# Replacements in a nanobody modelled against a Halapricum protein

The target was a twin-arginine translocation signal domain-containing protein from Halapricum.

Target sequence: MRRRRFLTGAATGAVVGTAGCIGGEVILTKDEMVPVPPEDGRIFELPSDGDEIEYIARDDRPFSVYVFGSDSALEAYKMYIDEDEETPDDRPSGVDSLSKRTVMLRGSPDELHEASTENKGREPLNVDGTGYLVLDNSNYESDPSANDERLTVQLTLKVVSSTLPI

Starting nanobody (VHH), numbered sequentially along the chain: QVQLQESGGGLVQPGGSLRLSCAASGGLRFSRRASWVRQAPGEGREWVSSIFWRSGRTFYADSVKGRFTIARDNVKNTLYLLMDSLKSDDTAVYYCAKGEVGSYDSPDVHWGQGTQVTVSS

The two are predicted to dock like this:
């Protein structure tokens, strides 16, 4: 029999609110420091009724952010990073406009690395059904030696539901 | 039904050693990734170490590198943590887990019940 303990302050307190003059409702908000062990990924489920996404992710080390648009893409990612015997030959790319390798912030004395949506703004999510944002500290698309340290990612994430007919 | 059972915890003096075990049963087999995670009283969970079951590749938190060794025995379906040079900061409940550690809130992660390790003079 499987049992889960609930932790005080778990990230279940997503706040739904109106995003001011943007013309949609924010239906997911995350603003957290996210630990990601070496060779691992932290997965955030994106609401299936989300139409737009905005994120900023930062750490002192380089990493990747993927947005996967299906359960099967996410499962293939998990199998790959877990060295599963049945890992598919093709590993799915994330959504091109939303999946990014970090770049070093110019002028940062601490060599801070960042991935974000375009201009740190909102972009179309363009995912049928449930999407997934992954903070990746693995060798999925990078040299394994670059990922032998734990990350503590500063993540700001919002998902917006449009209220306008399209 | 899934069961992971930790054992081998206890009270030790600083500099002492312990060997933790985690047996999987009830149809659960270790595969993919297996991990040790610890939680001190009033603290959040802290990742300690992981092993990839197939390859045997291992990874450690900086706080335990060189002192702890993670190991597996596929025949016994058992995960181990060999803990040497224990410090008071190592006092915690130690949990084994099967699944993605960075996503250990996920329903796909299987957790044990935990075993107490107390390092005190």

All structures and effects on binding were computational predictions, not measurements.

## R33Y

The CDR1 replacement R33Y was predicted to diminish binding relative to the starting nanobody, the first parent sequence. Arg33 had formed a salt bridge with target Asp82, lain against Asp40 and hydrogen-bonded to the backbone of Glu39 and Ile81. Tyrosine only grazed Asp40, and the nanobody docked differently. A neutral ring probably could not replace a charged group that donates several hydrogen bonds at once.

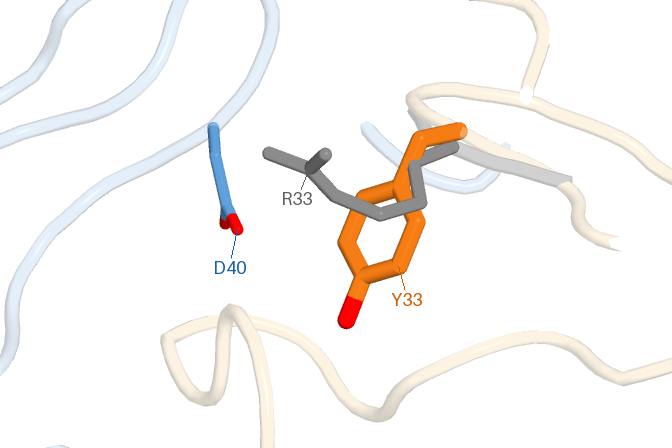
R33Y near target Asp40, with the old binder laid onto the new pose, the old side chain in gray, the new one in orange and the target in blue. Dashes in these pictures mark polar contacts in a single prediction; a bond that most other predictions lack is treated as absent in the text.

## G102K

With G102K in CDR3, the candidate was predicted to bind far more weakly. The backbone of Gly102 had hydrogen-bonded to target Asp40 and Arg42, whereas the lysine variant could not be placed reliably on the target. A long, positive side chain may have been hard to accommodate where the loop ran so close to Arg42.

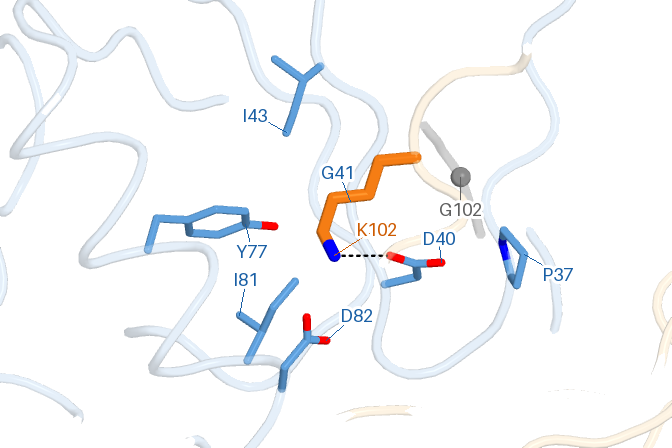
G102K among target residues including Pro37, Asp40, Gly41 and Ile43.

## F52R

F52R, in CDR2, was expected to hurt severely. Phe52 had rested against target Glu39, Asp82 and Glu83, and no dependable complex emerged with arginine. Although these neighbours were all acidic, the position seemed to call for nonpolar packing more than a complementary charge.

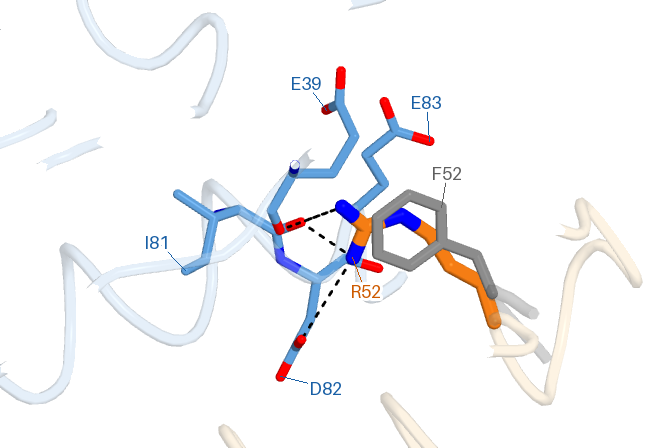
F52R beside target Glu39, Ile81, Asp82 and Glu83.

## R32Y+V109I

The pair R32Y+V109I was predicted to be very harmful. In CDR1, Arg32 had made salt bridges with target Glu75 and Asp84 and packed against Asp82 and Asp84, while Val109 in CDR3 had no consistent target contact. The candidate's binding mode was uncertain. Its place at the interface made position 32 the likelier cause, but the replacements were not separated.

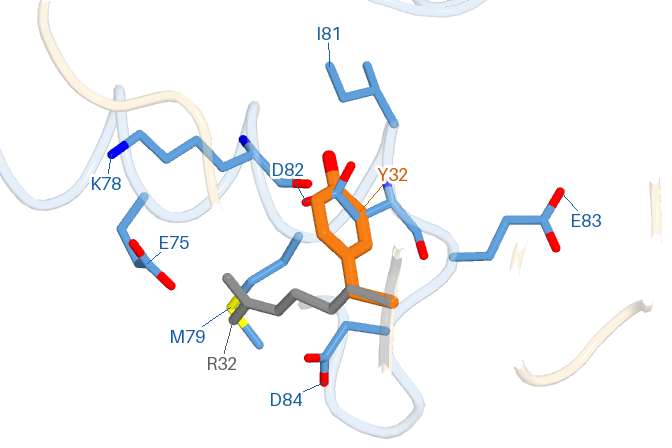
R32Y laid onto the earlier design's pose, near target Glu75, Met79, Asp82 and Asp84.

## E100D

Shortening a CDR3 side chain through E100D was predicted to weaken binding. Glu100 had packed and formed a salt bridge with target Lys78, while sitting near the like charge of Asp82. Aspartate lost the lysine contacts and lay near another target acid, Asp40. The nanobody shifted, and its Gly102 lost the hydrogen bond to Asp40. The shorter acid apparently suffered repulsion without a compensating salt bridge.

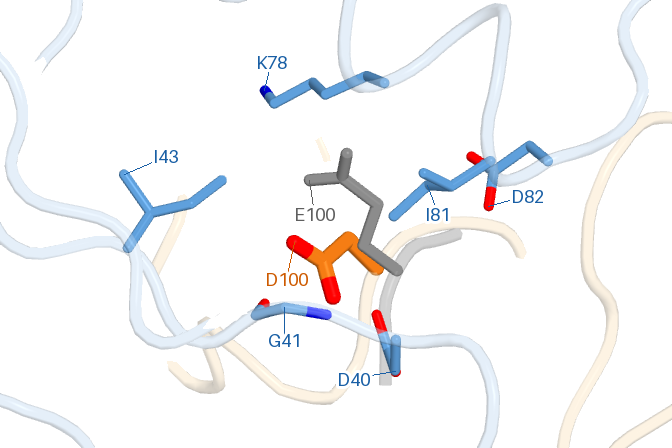
E100D with target Asp40, Lys78, Ile81 and Asp82.

## R32W

The R32W candidate was predicted to bind much more weakly than the parent sequence. Tryptophan removed the charge that had paired with target Glu75 and Asp84, and no trustworthy docking remained. Together with the earlier tyrosine candidate, this suggested that a bulky aromatic ring fitted poorly here.

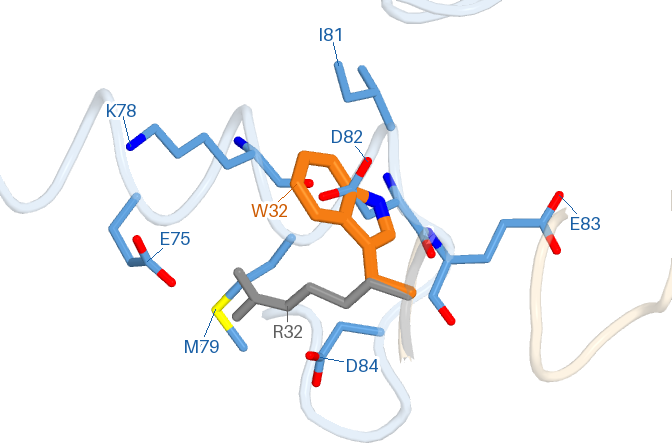
R32W superimposed on the earlier design's pose, with target Glu75, Met79, Asp82 and Asp84.

## E100H

E100H was predicted to boost binding. Histidine gave up the salt bridge to target Lys78 but still packed against it, reached Ile81, and hydrogen-bonded to Asp40 and Asp82. Binder Arg32 also gained contact with target Met79. Exchanging an acid for a hydrogen-bond donor plausibly turned repulsion from the aspartates into attraction. This candidate became the parent sequence.

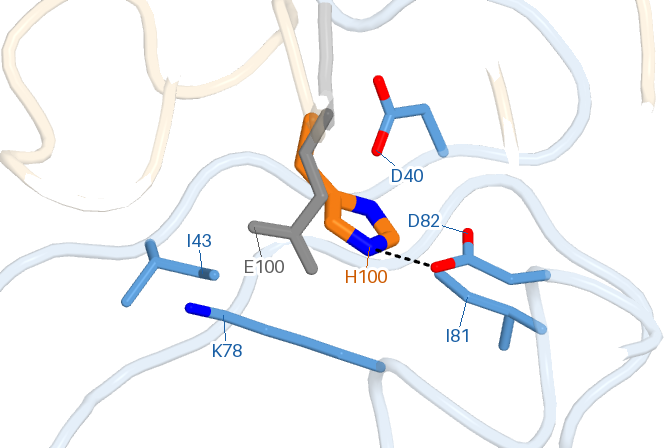
E100H among target Asp40, Ile43, Lys78, Ile81 and Asp82.

## H100Y+S103L

H100Y+S103L, both in CDR3, was expected to hurt. Tyr100 only brushed target Asp40 and Asp82, the former hydrogen-bond partners of histidine. Ser103 had bonded to the backbone of target Gly41 and Ile43, whereas leucine, lacking a hydroxyl, made only marginal contact with Arg42. Binder Arg32 also lost contact with target Met79. Both positions lost polar interactions, so neither could be blamed alone.

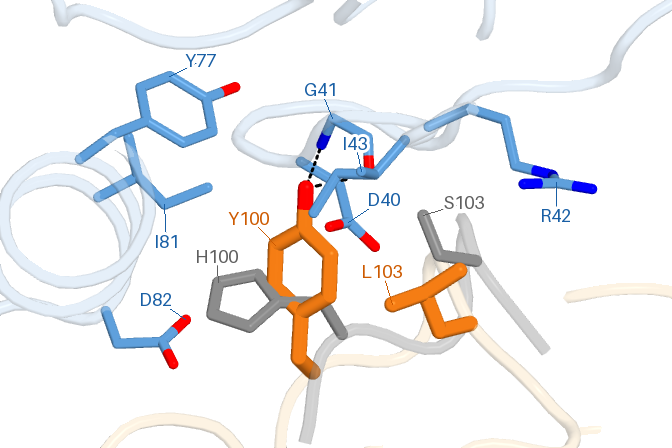
H100Y+S103L with target Asp40, Gly41, Arg42, Ile43 and Asp82.

## F59I

With F59I in CDR2, the nanobody was predicted to bind more tightly. Isoleucine lay against target Glu39, as phenylalanine had. Elsewhere, binder Phe52 lost contact with Glu39, and binder Asp108 was no longer close to target Glu75. Reduced repulsion between those acids may have contributed, but the contacts gave no clear explanation. F59I joined E100H in the parent sequence.

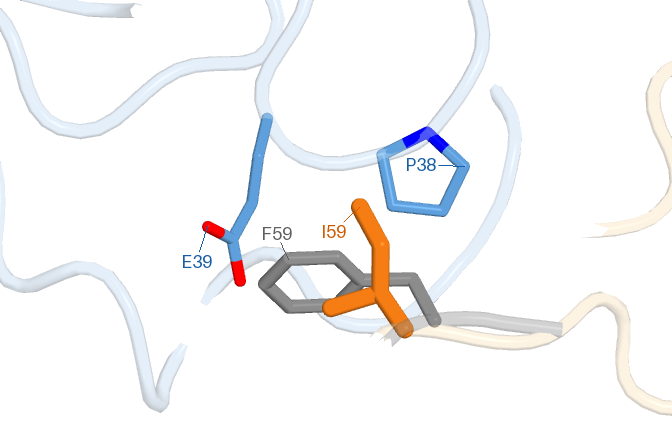
F59I beside target Pro38 and Glu39.

## R54N+G102W

R54N+G102W was predicted to be harmful. In CDR2, Asn54 kept arginine's contact with target Glu85. Trp102 packed against target Pro37 and Arg42 and retained the backbone hydrogen bond to Arg42, but not that to Asp40. Binder Tyr104 gained contacts with target Ile43 and Phe44. However, binder Ser103 lost its bond to target Gly41, and binder Arg32 lost its Met79 packing and its salt bridge to Asp82. The added packing apparently did not offset these losses.

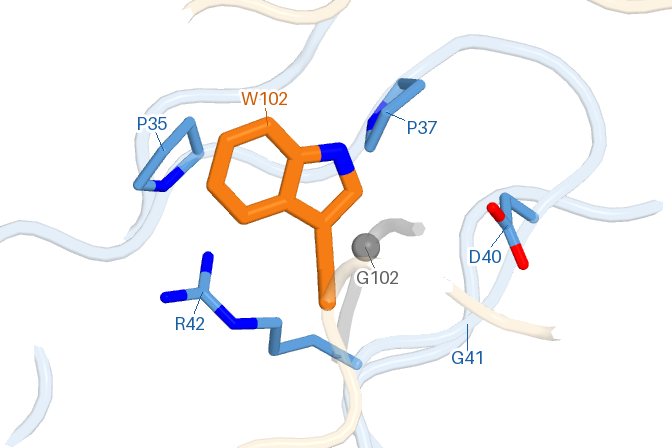
G102W with target Pro35, Pro37, Asp40, Gly41 and Arg42.

## H100N

H100N was predicted to be harmless but offered no gain, and it was not kept. Asparagine preserved the hydrogen bond to target Asp40 and bonded to the Gly41 backbone, in place of histidine's contacts with Asp82, Lys78 and Ile81. Binder Arg32 lost its Met79 contact and Asp82 salt bridge. A neutral hydrogen-bond donor thus seemed sufficient at position 100, even without a ring.

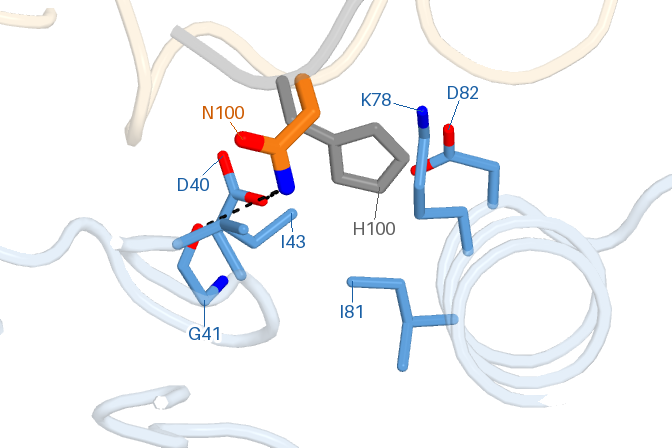
H100N among target Asp40, Gly41, Lys78, Ile81 and Asp82.

## R33Y in the E100H+F59I background

In this parent sequence, R33Y was predicted to diminish binding sharply. Arg33 had formed salt bridges with both target Asp40 and Asp82, alongside its hydrogen bonds to the Glu39 and Ile81 backbone. With tyrosine, the nanobody had no well-defined placement. The gains elsewhere had evidently not made this arginine's network dispensable.

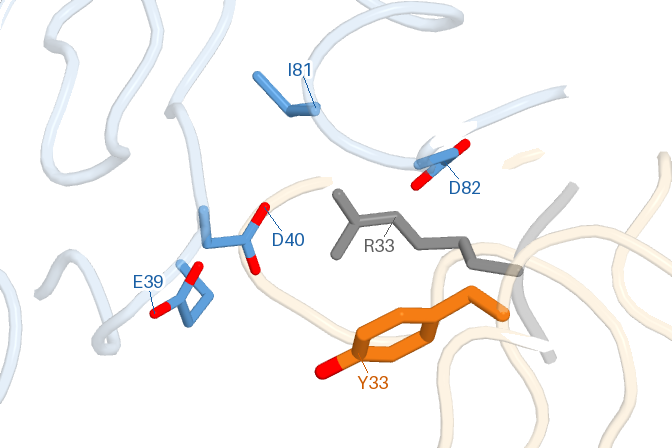
R33Y with target Glu39, Asp40, Ile81 and Asp82.

## H100D

H100D was expected to hurt greatly. Histidine's hydrogen bonds and packing gave way to a negative charge near target Asp40. The salt bridges from binder Arg32 to target Asp82 and from binder Asp105 to target Arg42 also disappeared, as did the bond from Ser103 to target Gly41. Because the similarly sized asparagine had been tolerated, charge was the likely cause.

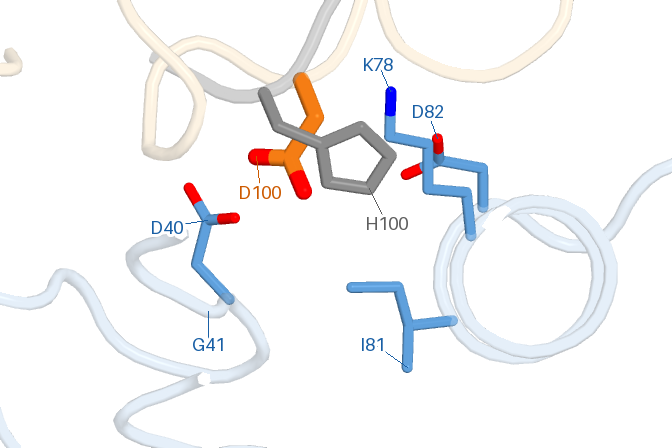
H100D near target Asp40, Gly41, Lys78, Ile81 and Asp82.

## G102I

The G102I candidate was predicted to bind more weakly. Isoleucine lay against target Val36, Pro37, Gly41 and Arg42 and kept the backbone hydrogen bond to Arg42, but lost the one to Asp40. Binder Arg32 and Ser103 lost the same contacts as in the Trp102 candidate. A bulky side chain probably kept the loop backbone from approaching Asp40, at a cost that extra packing did not repay.

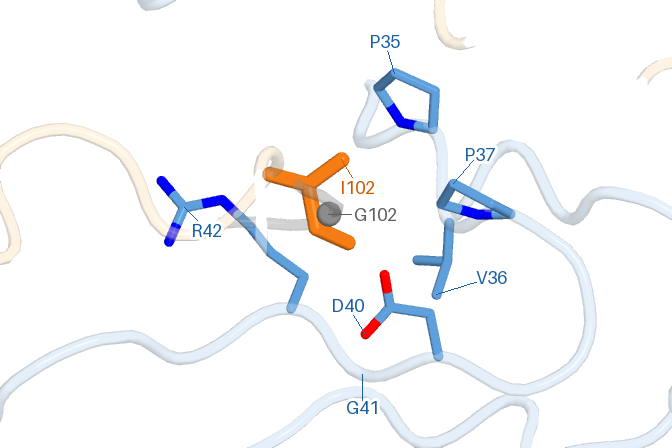
G102I with target Val36, Pro37, Asp40, Gly41 and Arg42.

## R54N

Alone, R54N was predicted to leave binding essentially unchanged, and the parent sequence was retained. Asparagine contacted target Glu85 as arginine had, so a positive charge seemed unnecessary here. This pointed to G102W as the harmful member of the earlier pair.

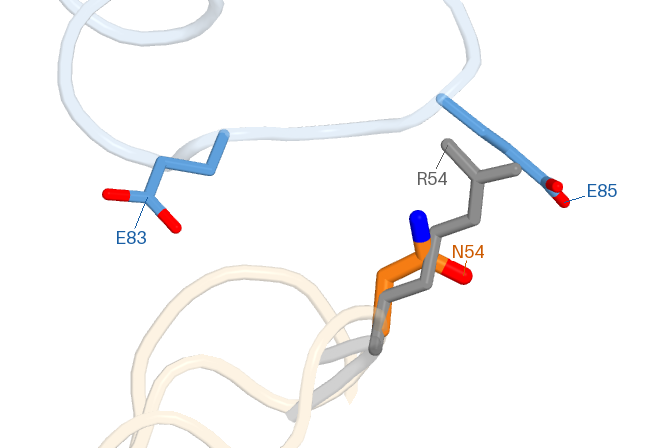
R54N beside target Glu83 and Glu85.

## F52L+G102A

F52L+G102A was predicted to be helpful and was carried forward. Leu52 preserved phenylalanine's packing against target Asp82 and Glu83. Ala102 kept the backbone hydrogen bonds to target Asp40 and Arg42 while adding packing against both, presumably because a methyl group was small enough to fit. In CDR2, Arg54, Ser55 and Arg57 gained packing against target Asp84, Glu83 and Glu39, respectively. Binder Arg33 no longer packed against Asp40, and Ser103 lost its bond to target Gly41. Neither replacement was tested alone, so the credit belonged to the pair.

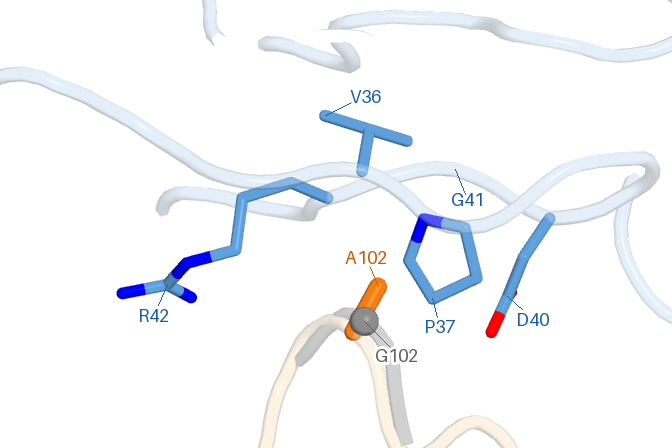
G102A with target Val36, Pro37, Asp40, Gly41 and Arg42.

## R32S

R32S was expected neither to help nor to hurt, and it was not adopted. Arg32 had formed salt bridges with target Glu75 and Asp82 and packed against Met79, Asp82 and Asp84, whereas serine scarcely reached Asp82. Those contacts apparently contributed little net benefit. The aromatic replacements here, although made in an earlier parent sequence, had therefore probably hurt through bulk more than through lost charge.

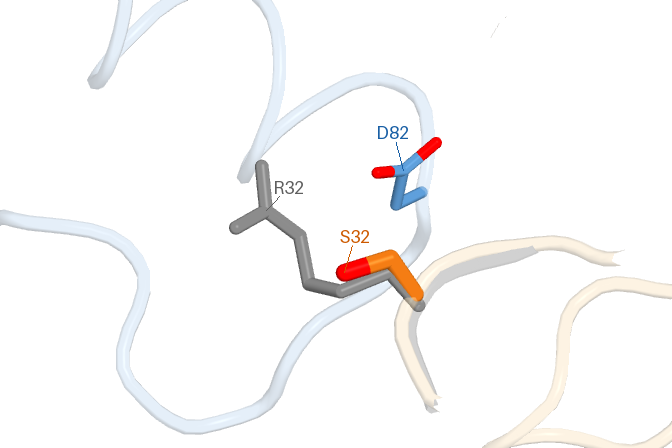
R32S near target Asp82, with the old binder laid onto the new pose.

## F52L+F59I+E100H+G102A

The best design carried F52L+F59I+E100H+G102A. It was predicted to bind far more tightly than the starting nanobody, and its interface was modelled with confidence.

Final sequence: QVQLQESGGGLVQPGGSLRLSCAASGGLRFSRRASWVRQAPGEGREWVSSILWRSGRTIYADSVKGRFTIARDNVKNTLYLLMDSLKSDDTAVYYCAKGHVASYDSPDVHWGQGTQVTVSS

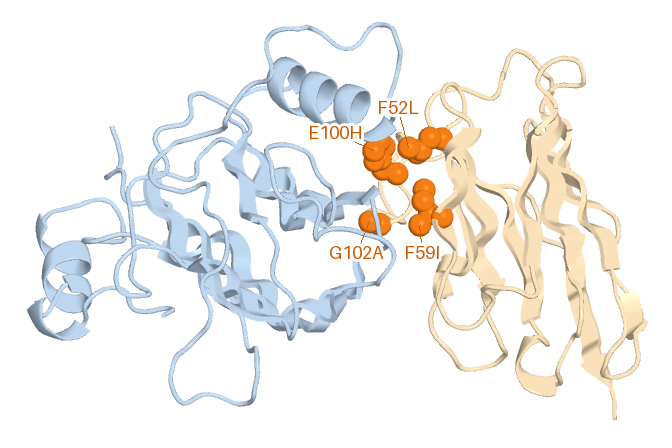
The final complex, with the target in pale blue, the binder in pale orange and side chains that differ from the start as orange spheres.

Against this largely acidic site, the predictions favored hydrogen-bond donors facing target Asp40 and Asp82: arginine at binder position 33, and histidine or asparagine at 100. They favored glycine or alanine at 102, which preserved the backbone bonds to target Asp40 and Arg42, along with leucine or phenylalanine at 52 and isoleucine at 59. Position 32 also accepted serine, and 54 asparagine.

Other modelled contacts came from binder residues that were never varied. Trp47 lay against target Pro37 and Pro38, and Ser55 hydrogen-bonded to target Glu83. Salt bridges joined Arg57 to target Glu39 and Glu83, Asp105 to target Arg42, and Asp108 to target Lys78.

The predictions disfavored acids at 100, large side chains at 102, and aromatic rings at 32 or 33. Despite the target's acidity, they also strongly disfavored arginine at 52 and lysine at 102, where local fit appeared to matter more than opposite charge.